Side-chain swaps in a minibinder directed at a DUF924 domain-containing protein

The site on the target, a DUF924 domain-containing protein from Hyphomonadaceae, posed a problem of mixed chemistry. Its helices presented aliphatic and aromatic side chains among hydroxyl, amide and charged groups, so a binder had to cover nonpolar surface without stranding polar atoms away from water.

Target sequence: MYTDNAAIGRDLIEKKRSTRPLQTPGDVLNFWFDDAASDPEKLEGRNQLWWSGDEEIDRLVATRGVTLLARLASGLAQDWAKRGAAERLAAIVAIDQFTRNIFRDTEFAFENDALALKLCKDGLLKEEDKVLAPVKRWFFYLPLMHSENLADQDRCVELFENLLEDTDDAYYSTIKNALEFAIKHRDVIQKYGRFPHRNAVLERKSTPAELDYLAQPGAGF

Starting minibinder, 67 residues: MKGLLKVLLENAKEMAESEDPEVFIEMIAGIQFILDGAEDEDDPETKKLAEELEEVLEKFIEKQKKK

The two are predicted to dock like this:
């Protein structure tokens, strides 16, 4: 009888930890990055969390992050940002990324973009991105990539170009791919002035040119 | 606000029925914070969601008192 009770105990503890509300900047960073910023072998597991669009992952993010997201959006994010670069990044991740997981395919997915952008830009003025590992700088810049302002898009591409120059071999291909997405986002804003894939959920009428774009494979990234 | 309340209500219902009340207890401050923010909303669906969330909270508290 060596494993049944012990395995049950470990599973119950892990289940509690996996569903507990995130409370602190460290909680957010540990949840989102684990060791991926310092151990490239962990990147594959994080890509599922970050980009999959999987319903179970969105539900996990909602369970662990929704109350913290509400607090951050209502003033706590600025308090975190005053504490330093890591705390600002944690606020950016929650405001920019958790909002997208939680409100996927609704108009609310973009509701916090202005706050995320302000957090990013304020941090850039303090050069707080420069003290972060490459994978973390990637997420620090995502609010610019999500902006429908061309100047923000140009700034985003420039920042990813600089990041790639600062990135070692272990993360180079990951950051190079991120730069390619930044360029694709800028190209869309340069051509249309906005992201046409948001039109449906934002109840914005698409132009004929935007409809042609939306009909292409890979539209909306 | 409506989207946030809908997500929070779903999660609160699930956690309120958990065998470990500590999980829901940790949510209470966040729930109250969101309910306070919803007081100024005029949207009928938002008001209904807030009322349902308040009911979940009240039922949980009452259940804990009976233990």
């Amino acid at each position: 009888m060596y494993t049944d009770n012990a395995a049950i105990g470990r599973d119950l503890i892990e289940k509690k930890r996996s569903t507990r509300p995130l409370q602190t900047p460290g909680d957010v960073l540990n949840f989102w990055f684990d060791d991926a910023a310092s151990d490239p072998e962990k990147l594959e597991g994080r890509n599922q969390l970050w980009w999959s669009g999987d319903e179970e992952i969105d539900r996990l993010v909602a369970t662990r992050g929704v109350t913290l997201l509400a607090r951050l959006a209502s003033g706590l994010a600025q308090d975190w940002a005053k504490r330093g670069a890591a705390e600002r990044l944690a606020a950016i991740v929650a405001i920019d990324q958790f909002t997208r997981n939680i409100f996927r395919d609704t108009e609310f997915a973009f509701e916090n973009d202005a706050l995320a952008l302000k957090l990013c830009k304020d941090g850039l003025l303090k050069e707080e991105d420069k003290v972060l590992a490459p994978v973390k700088r990637w997420f620090f810049y995502l609010p610019l990539m999500h902006s429908e302002n061309l100047a923000d898009q140009d700034r985003c591409v420039e920042l990813f170009e600089n990041l790639l120059e600062d990135t070692d071999d272990a993360y180079y291909s990951t950051i190079k791919n991120a730069l390619e997405f930044a360029i694709k986002h800028r190209d869309v804003i340069q051509k249309y002035g906005r992201f046409p894939h948001r039109n449906a959920v934002l109840e914005r009428k698409s132009t004929p040119a935007e409809l042609d774009y939306l009909a292409q494979p890979g539209a909306g990234f | 606000m409506k989207g946030l309340l809908k997500v929070l209500l779903e999660n609160a219902k699930e956690m309120a029925e958990s065998e470990d009340p500590e999980v829901f207890i940790e949510m209470i401050a966040g729930i109250q914070f969101i309910l306070d923010g919803a007081e100024d909303e005029d949207d009928p669906e938002t008001k209904k969601l807030a009322e349902e969330l308040e009911e979940v909270l009240e039922k949980f508290i009452e259940k804990q008192k009976k233990k």

All structures and binding outcomes came from computation, and none was measured. A script chose the swaps, and each candidate was compared with the working design, the best variant up to that point.

When it came to Glu26→Asp in binder helix 2, predicted binding stayed about where it was. Like glutamate, aspartate formed a salt bridge with target Arg20 and lay against Pro21, suggesting that either acid could reach this loop. Glu26 was retained.

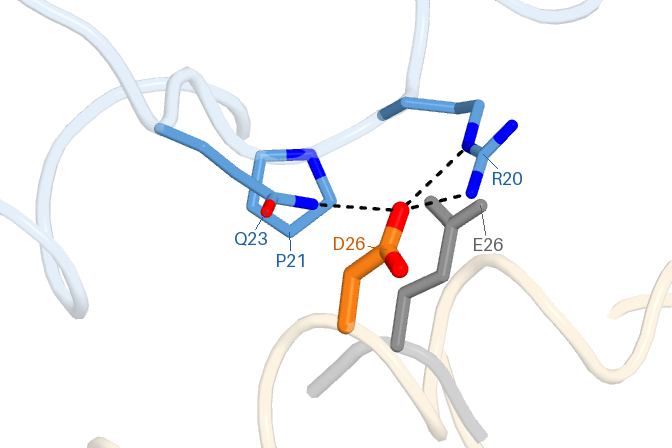
Glu26→Asp beside target Arg20, Pro21 and Gln23, with the old side chain gray, the new one orange and target residues blue. Each close-up shows one of several predicted models, with close polar atoms joined by dashes; the discussion ignores those that don't recur across predictions.

The next candidate carried Leu4→Tyr in helix 1, and the prediction was greatly enhanced binding. Leucine had rested on target Ala70 and Phe103. Tyrosine kept both, reached target Leu69 and formed a hydrogen bond with Asn112, although binder Asp20 lost its packing against target Lys16. The larger ring probably covered this nonpolar patch more fully while offering its hydroxyl to the polar edge. Tyr4 was carried forward.

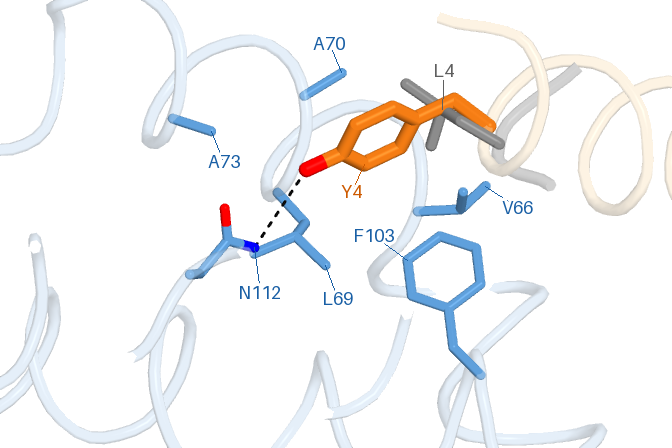
Leu4→Tyr with target Leu69, Ala70, Phe103 and Asn112.

Given Leu8→Tyr in helix 1, the variant was expected to fall far short of the working design. Leucine had leaned on target Thr67, whereas tyrosine also touched Val66 and hydrogen-bonded to the side chain and backbone of Thr67. Binder Tyr4 and Glu10 gained contacts with target Val66 and Arg59, respectively, but binder Ile34 lost target Thr67. The ring may have crowded helix 2, though the contacts did not clearly explain so large a loss. Leu8 stayed.

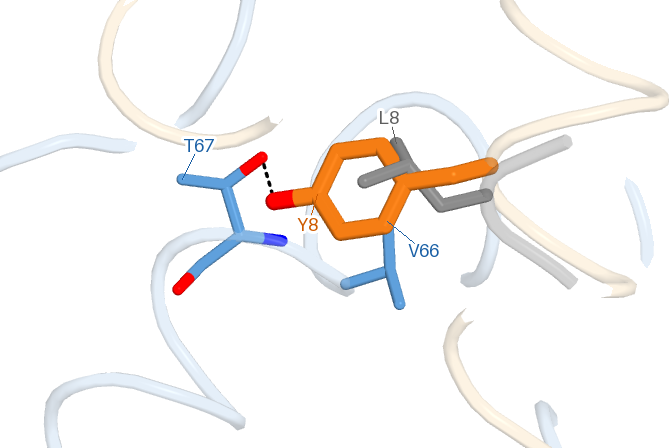
Leu8→Tyr with target Val66 and Thr67.

With Ile34→Asp in helix 2, predicted binding became far worse. Isoleucine had covered target Thr67 and Ala70, and the aspartate variant could not be placed reliably on the target. Burying a carboxylate without a compensating charge is costly, which plausibly accounted for the result. The swap was discarded.

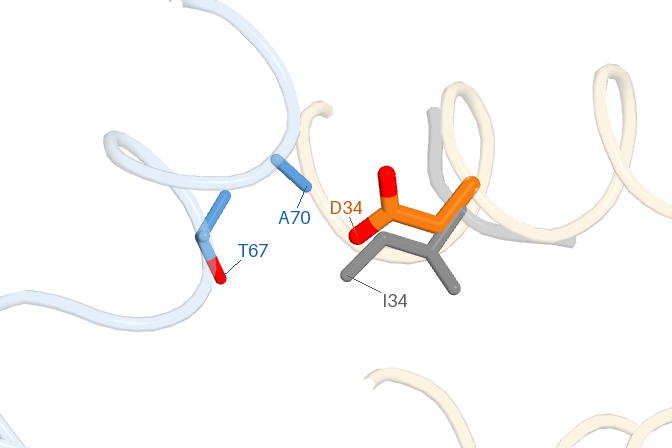
Ile34→Asp with target Thr67 and Ala70.

For Gly30→Leu, one turn earlier in helix 2, the prediction was sharply reduced binding. Glycine had only grazed target Thr67, and leucine yielded no trustworthy model of the complex. The absence of a side chain probably allowed the helix to approach closely, leaving little room for leucine. Gly30 was kept.

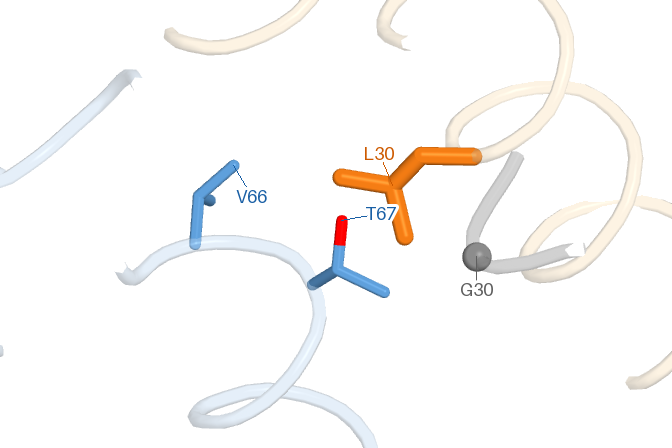
Gly30→Leu with target Val66 and Thr67.

Given Met15→Leu in helix 1, the candidate was expected to surpass the working design. Methionine had made no persistent target contact, and leucine merely brushed target Thr63. Elsewhere, binder Lys2 met target Phe108, binder Met27 met target Pro21, and binder Leu8 shifted from target Thr67 to Val66, while binder Asn11 lost its hydrogen bond to the backbone of target Ala62. The benefit may therefore have been indirect, with the less flexible leucine adjusting how the helices sat. Leu15 joined Tyr4 in the working design.

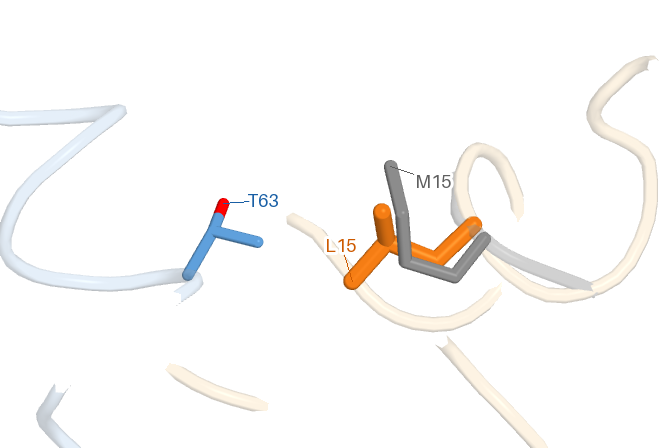
Met15→Leu with target Thr63.

When it came to Tyr4→Trp, modelled binding grew much worse. Tryptophan retained the contacts with target Leu69, Ala70 and Phe103 and added Val66 and Ala73, and binder Asn11 hydrogen-bonded to target Thr63. However, binder Lys2, Leu8 and Met27 lost target Phe108, Val66 and Pro21, respectively. The bulkier indole may have gained local contact at the expense of the wider fit. Tyr4 remained.

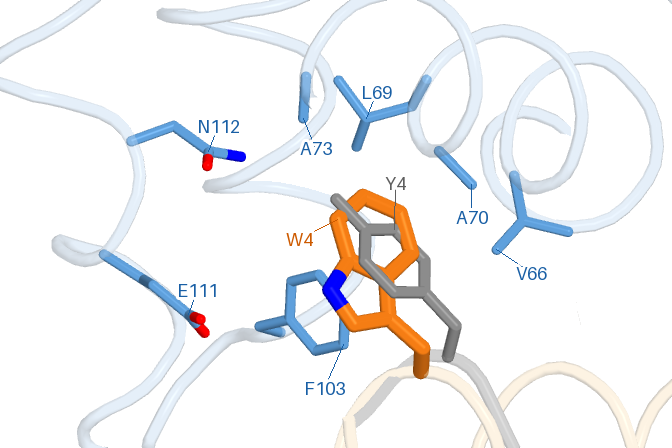
Tyr4→Trp with target Val66, Leu69, Ala70, Ala73 and Phe103.

Gly3→Lys, near the start of helix 1, was examined next and was predicted to do little to binding. Glycine had skimmed target Phe103 and Phe108, while lysine lay along both and formed a salt bridge with target Glu111. Other contacts appeared, but binder Lys2 lost target Phe108. The costs of desolvating and ordering a lysine may have offset the gains, and the swap was not adopted.

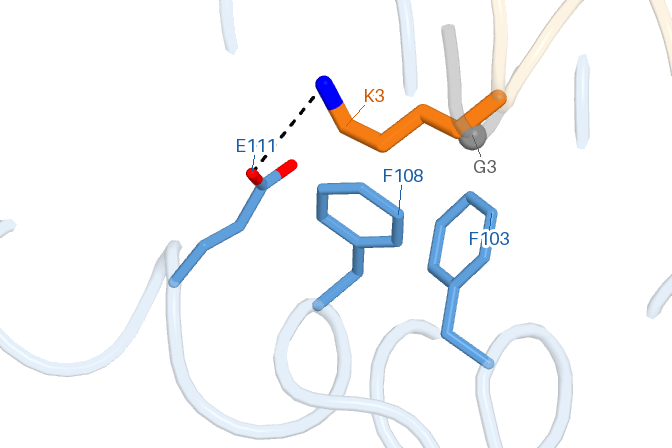
Gly3→Lys with target Phe103, Phe108 and Glu111.

Given Val7→Ser in helix 1, the variant was expected to bind less well than the working design. Valine had nestled against target Val66, Ile102 and Phe103, whereas serine made only glancing contact with these and Ala62. A small polar group appeared to suit this hydrophobic cluster poorly, even though binder Asn11 gained a hydrogen bond to target Thr63. Val7 was retained.

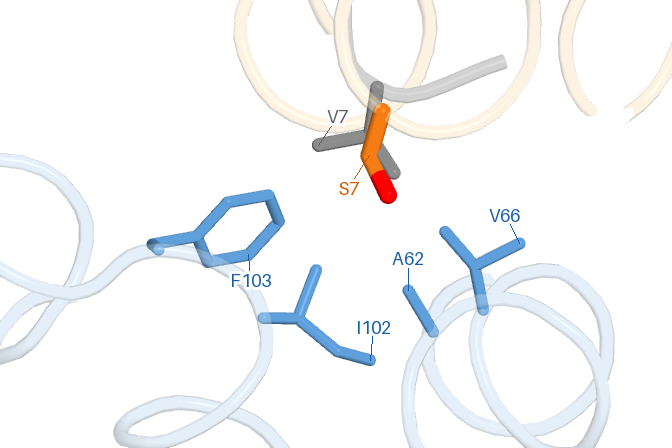
Val7→Ser with target Ala62, Val66, Ile102 and Phe103.

With Val23→Thr in helix 2, computed binding was essentially unchanged. Valine had rested against target Thr19, and the similarly shaped threonine hydrogen-bonded to it instead. This loop seemed to accept either kind of contact, and the working design kept Val23.

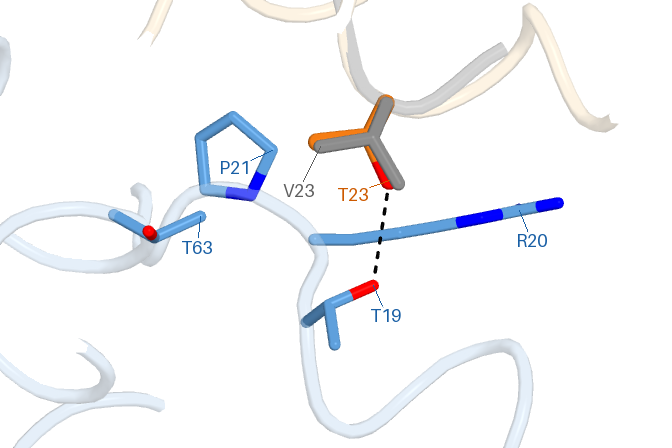
Val23→Thr with target Thr19, Arg20, Pro21 and Thr63.

For Phe33→Ala in helix 2, the prediction was a large reduction in binding. The phenyl ring had spanned target Ala70, Arg71 and Ser74, while alanine kept no lasting contact with the target. A hydrogen bond from binder Tyr4 to target Asn112 reappeared, but it apparently could not replace the surface the ring had buried. Phe33 stayed.

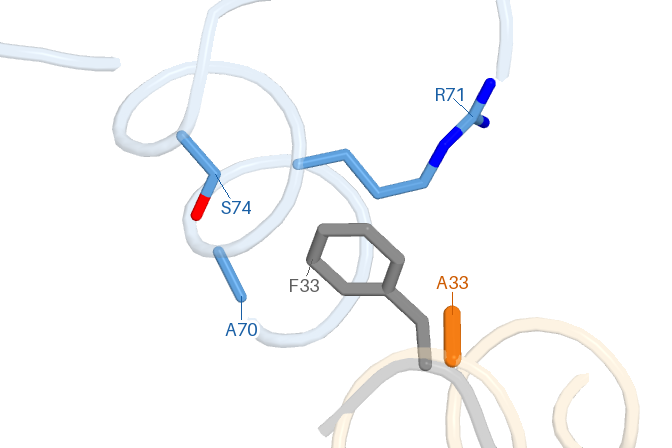
Phe33→Ala with target Ala70, Arg71 and Ser74.

Given Glu26→Ile, the candidate was expected to fall short of the working design. Both side chains lay against target Arg20 and Pro21, and binder Glu22 formed a salt bridge with that arginine after the swap. Since aspartate had been tolerated, a preference for negative charge seemed likely, although Glu26 showed no salt bridge in this particular comparison. The glutamate was kept.

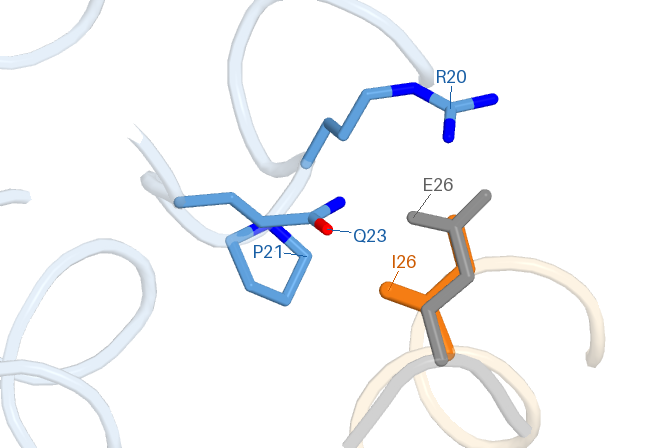
Glu26→Ile with target Arg20, Pro21 and Gln23.

When it came to Leu15→His, predicted binding fell steeply. Histidine pressed against target Thr19 and Thr63, where leucine had scarcely reached the latter. Yet binder Leu8, Met27 and Ile34 lost target Val66, Pro21 and Thr67, respectively. As with the methionine comparison, this position seemed to act through its neighbours, with the polar ring perhaps unseating them. Leu15 remained.

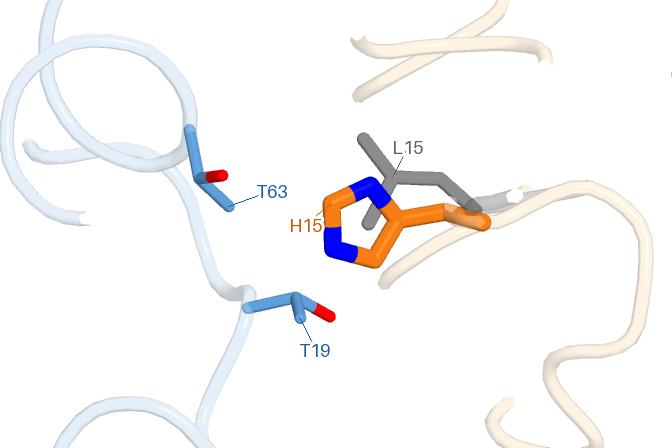
Leu15→His with target Thr19 and Thr63.

Tyr4→Leu restored the starting residue, and the prediction was much weaker binding. Leucine held target Ala70 and Phe103 but gave up Leu69, and binder Lys2 lost target Phe108. Tyrosine showed no hydrogen bond to target Asn112 in this comparison, so its advantage over both leucine and tryptophan probably owed much to size and shape. It was again retained.

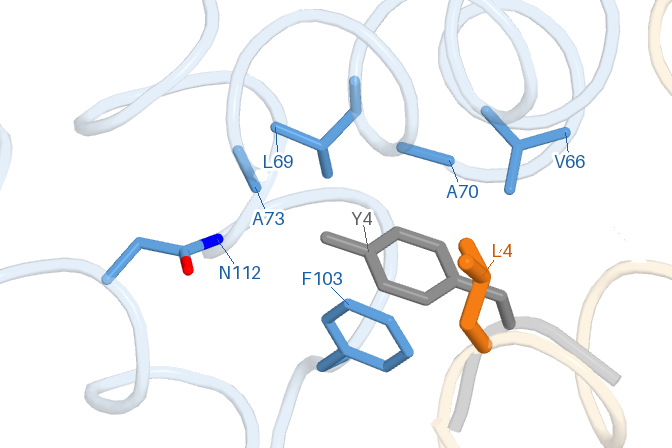
Tyr4→Leu with target Leu69, Ala70, Phe103 and Asn112.

Given Leu8→Thr, the variant was expected roughly to equal the working design. Leucine had sat against target Val66, while threonine only lightly touched Val66 and Thr67, and binder Asn11 regained its hydrogen bond to the backbone of target Ala62. Position 8 thus appeared to tolerate a smaller side chain far better than the larger tyrosine. Leu8 was left in place.

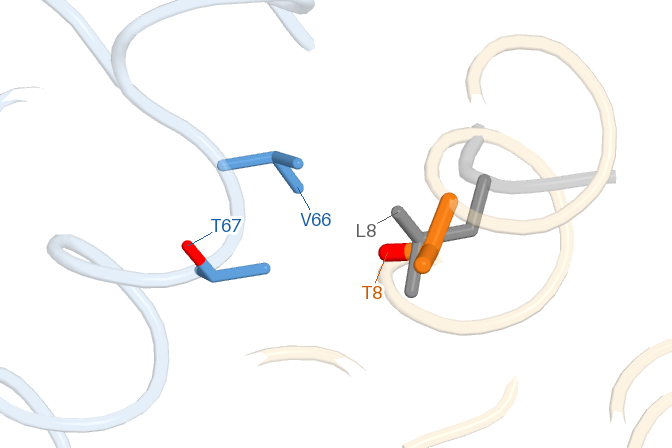
Leu8→Thr with target Val66 and Thr67.

With Asn11→Val in helix 1, predicted binding became far better. Asparagine had made only marginal contact with target Arg59 and Ala62, whereas valine settled onto Ala62 and Thr63. Binder Leu8 moved from target Val66 to Thr67 and binder Val23 gained target Arg20, while binder Lys2 lost target Phe108. A compact nonpolar group probably matched the alanine and threonine methyl groups better than an amide whose hydrogen bonds had come and gone. Val11 was carried forward.

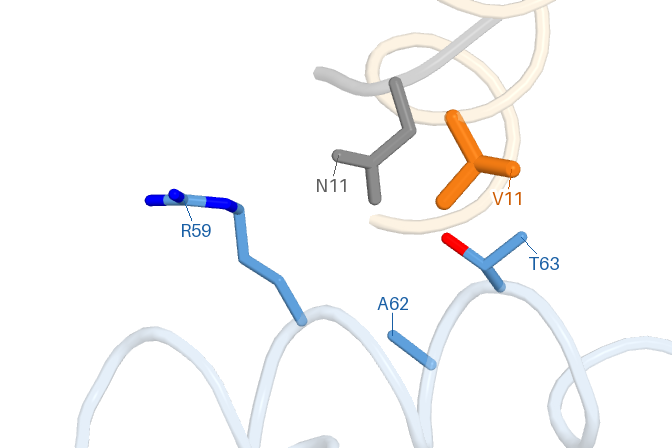
Asn11→Val with target Arg59, Ala62 and Thr63.

The best design of the series combined Leu4→Tyr, Asn11→Val and Met15→Leu. Its interface was modelled with confidence, and its predicted binding ranked far above that of the start.

Final sequence: MKGYLKVLLEVAKELAESEDPEVFIEMIAGIQFILDGAEDEDDPETKKLAEELEEVLEKFIEKQKKK

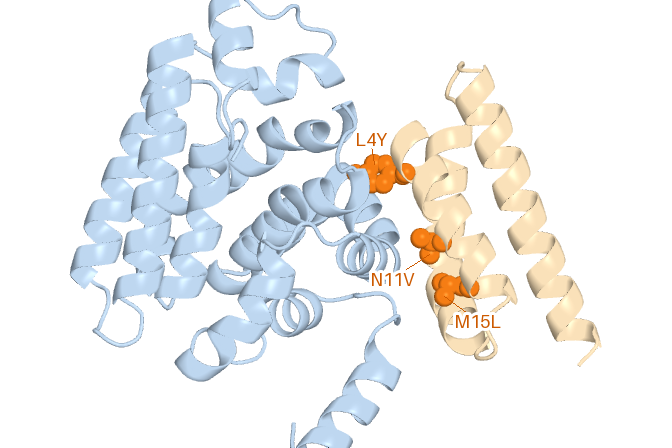
The final complex, with the target pale blue, the binder pale orange and binder Tyr4, Val11 and Leu15 as orange spheres.

Overall, the predictions favored a closely fitted, largely nonpolar binder face. On helix 1, they preferred tyrosine at position 4 against target Leu69, Ala70 and Phe103, valine at 7 against target Val66, Ile102 and Phe103, valine at 11 against target Ala62 and Thr63, and leucine at 15. On helix 2, they favored phenylalanine at 33 across target Ala70, Arg71 and Ser74, isoleucine at 34 over target Thr67 and Ala70, glycine at 30, and an acid at 26 near target Arg20. Lysine at binder position 3 and threonine at 8 or 23 were tolerated without benefit. The predictions argued against excess bulk at binder positions 4, 8 and 30, smaller side chains at 4 and 33, loss of the acid at 26, and the polar or charged residues tried at 7, 11, 15 and 34. Added hydrogen bonds or salt bridges did not by themselves signal better predicted binding.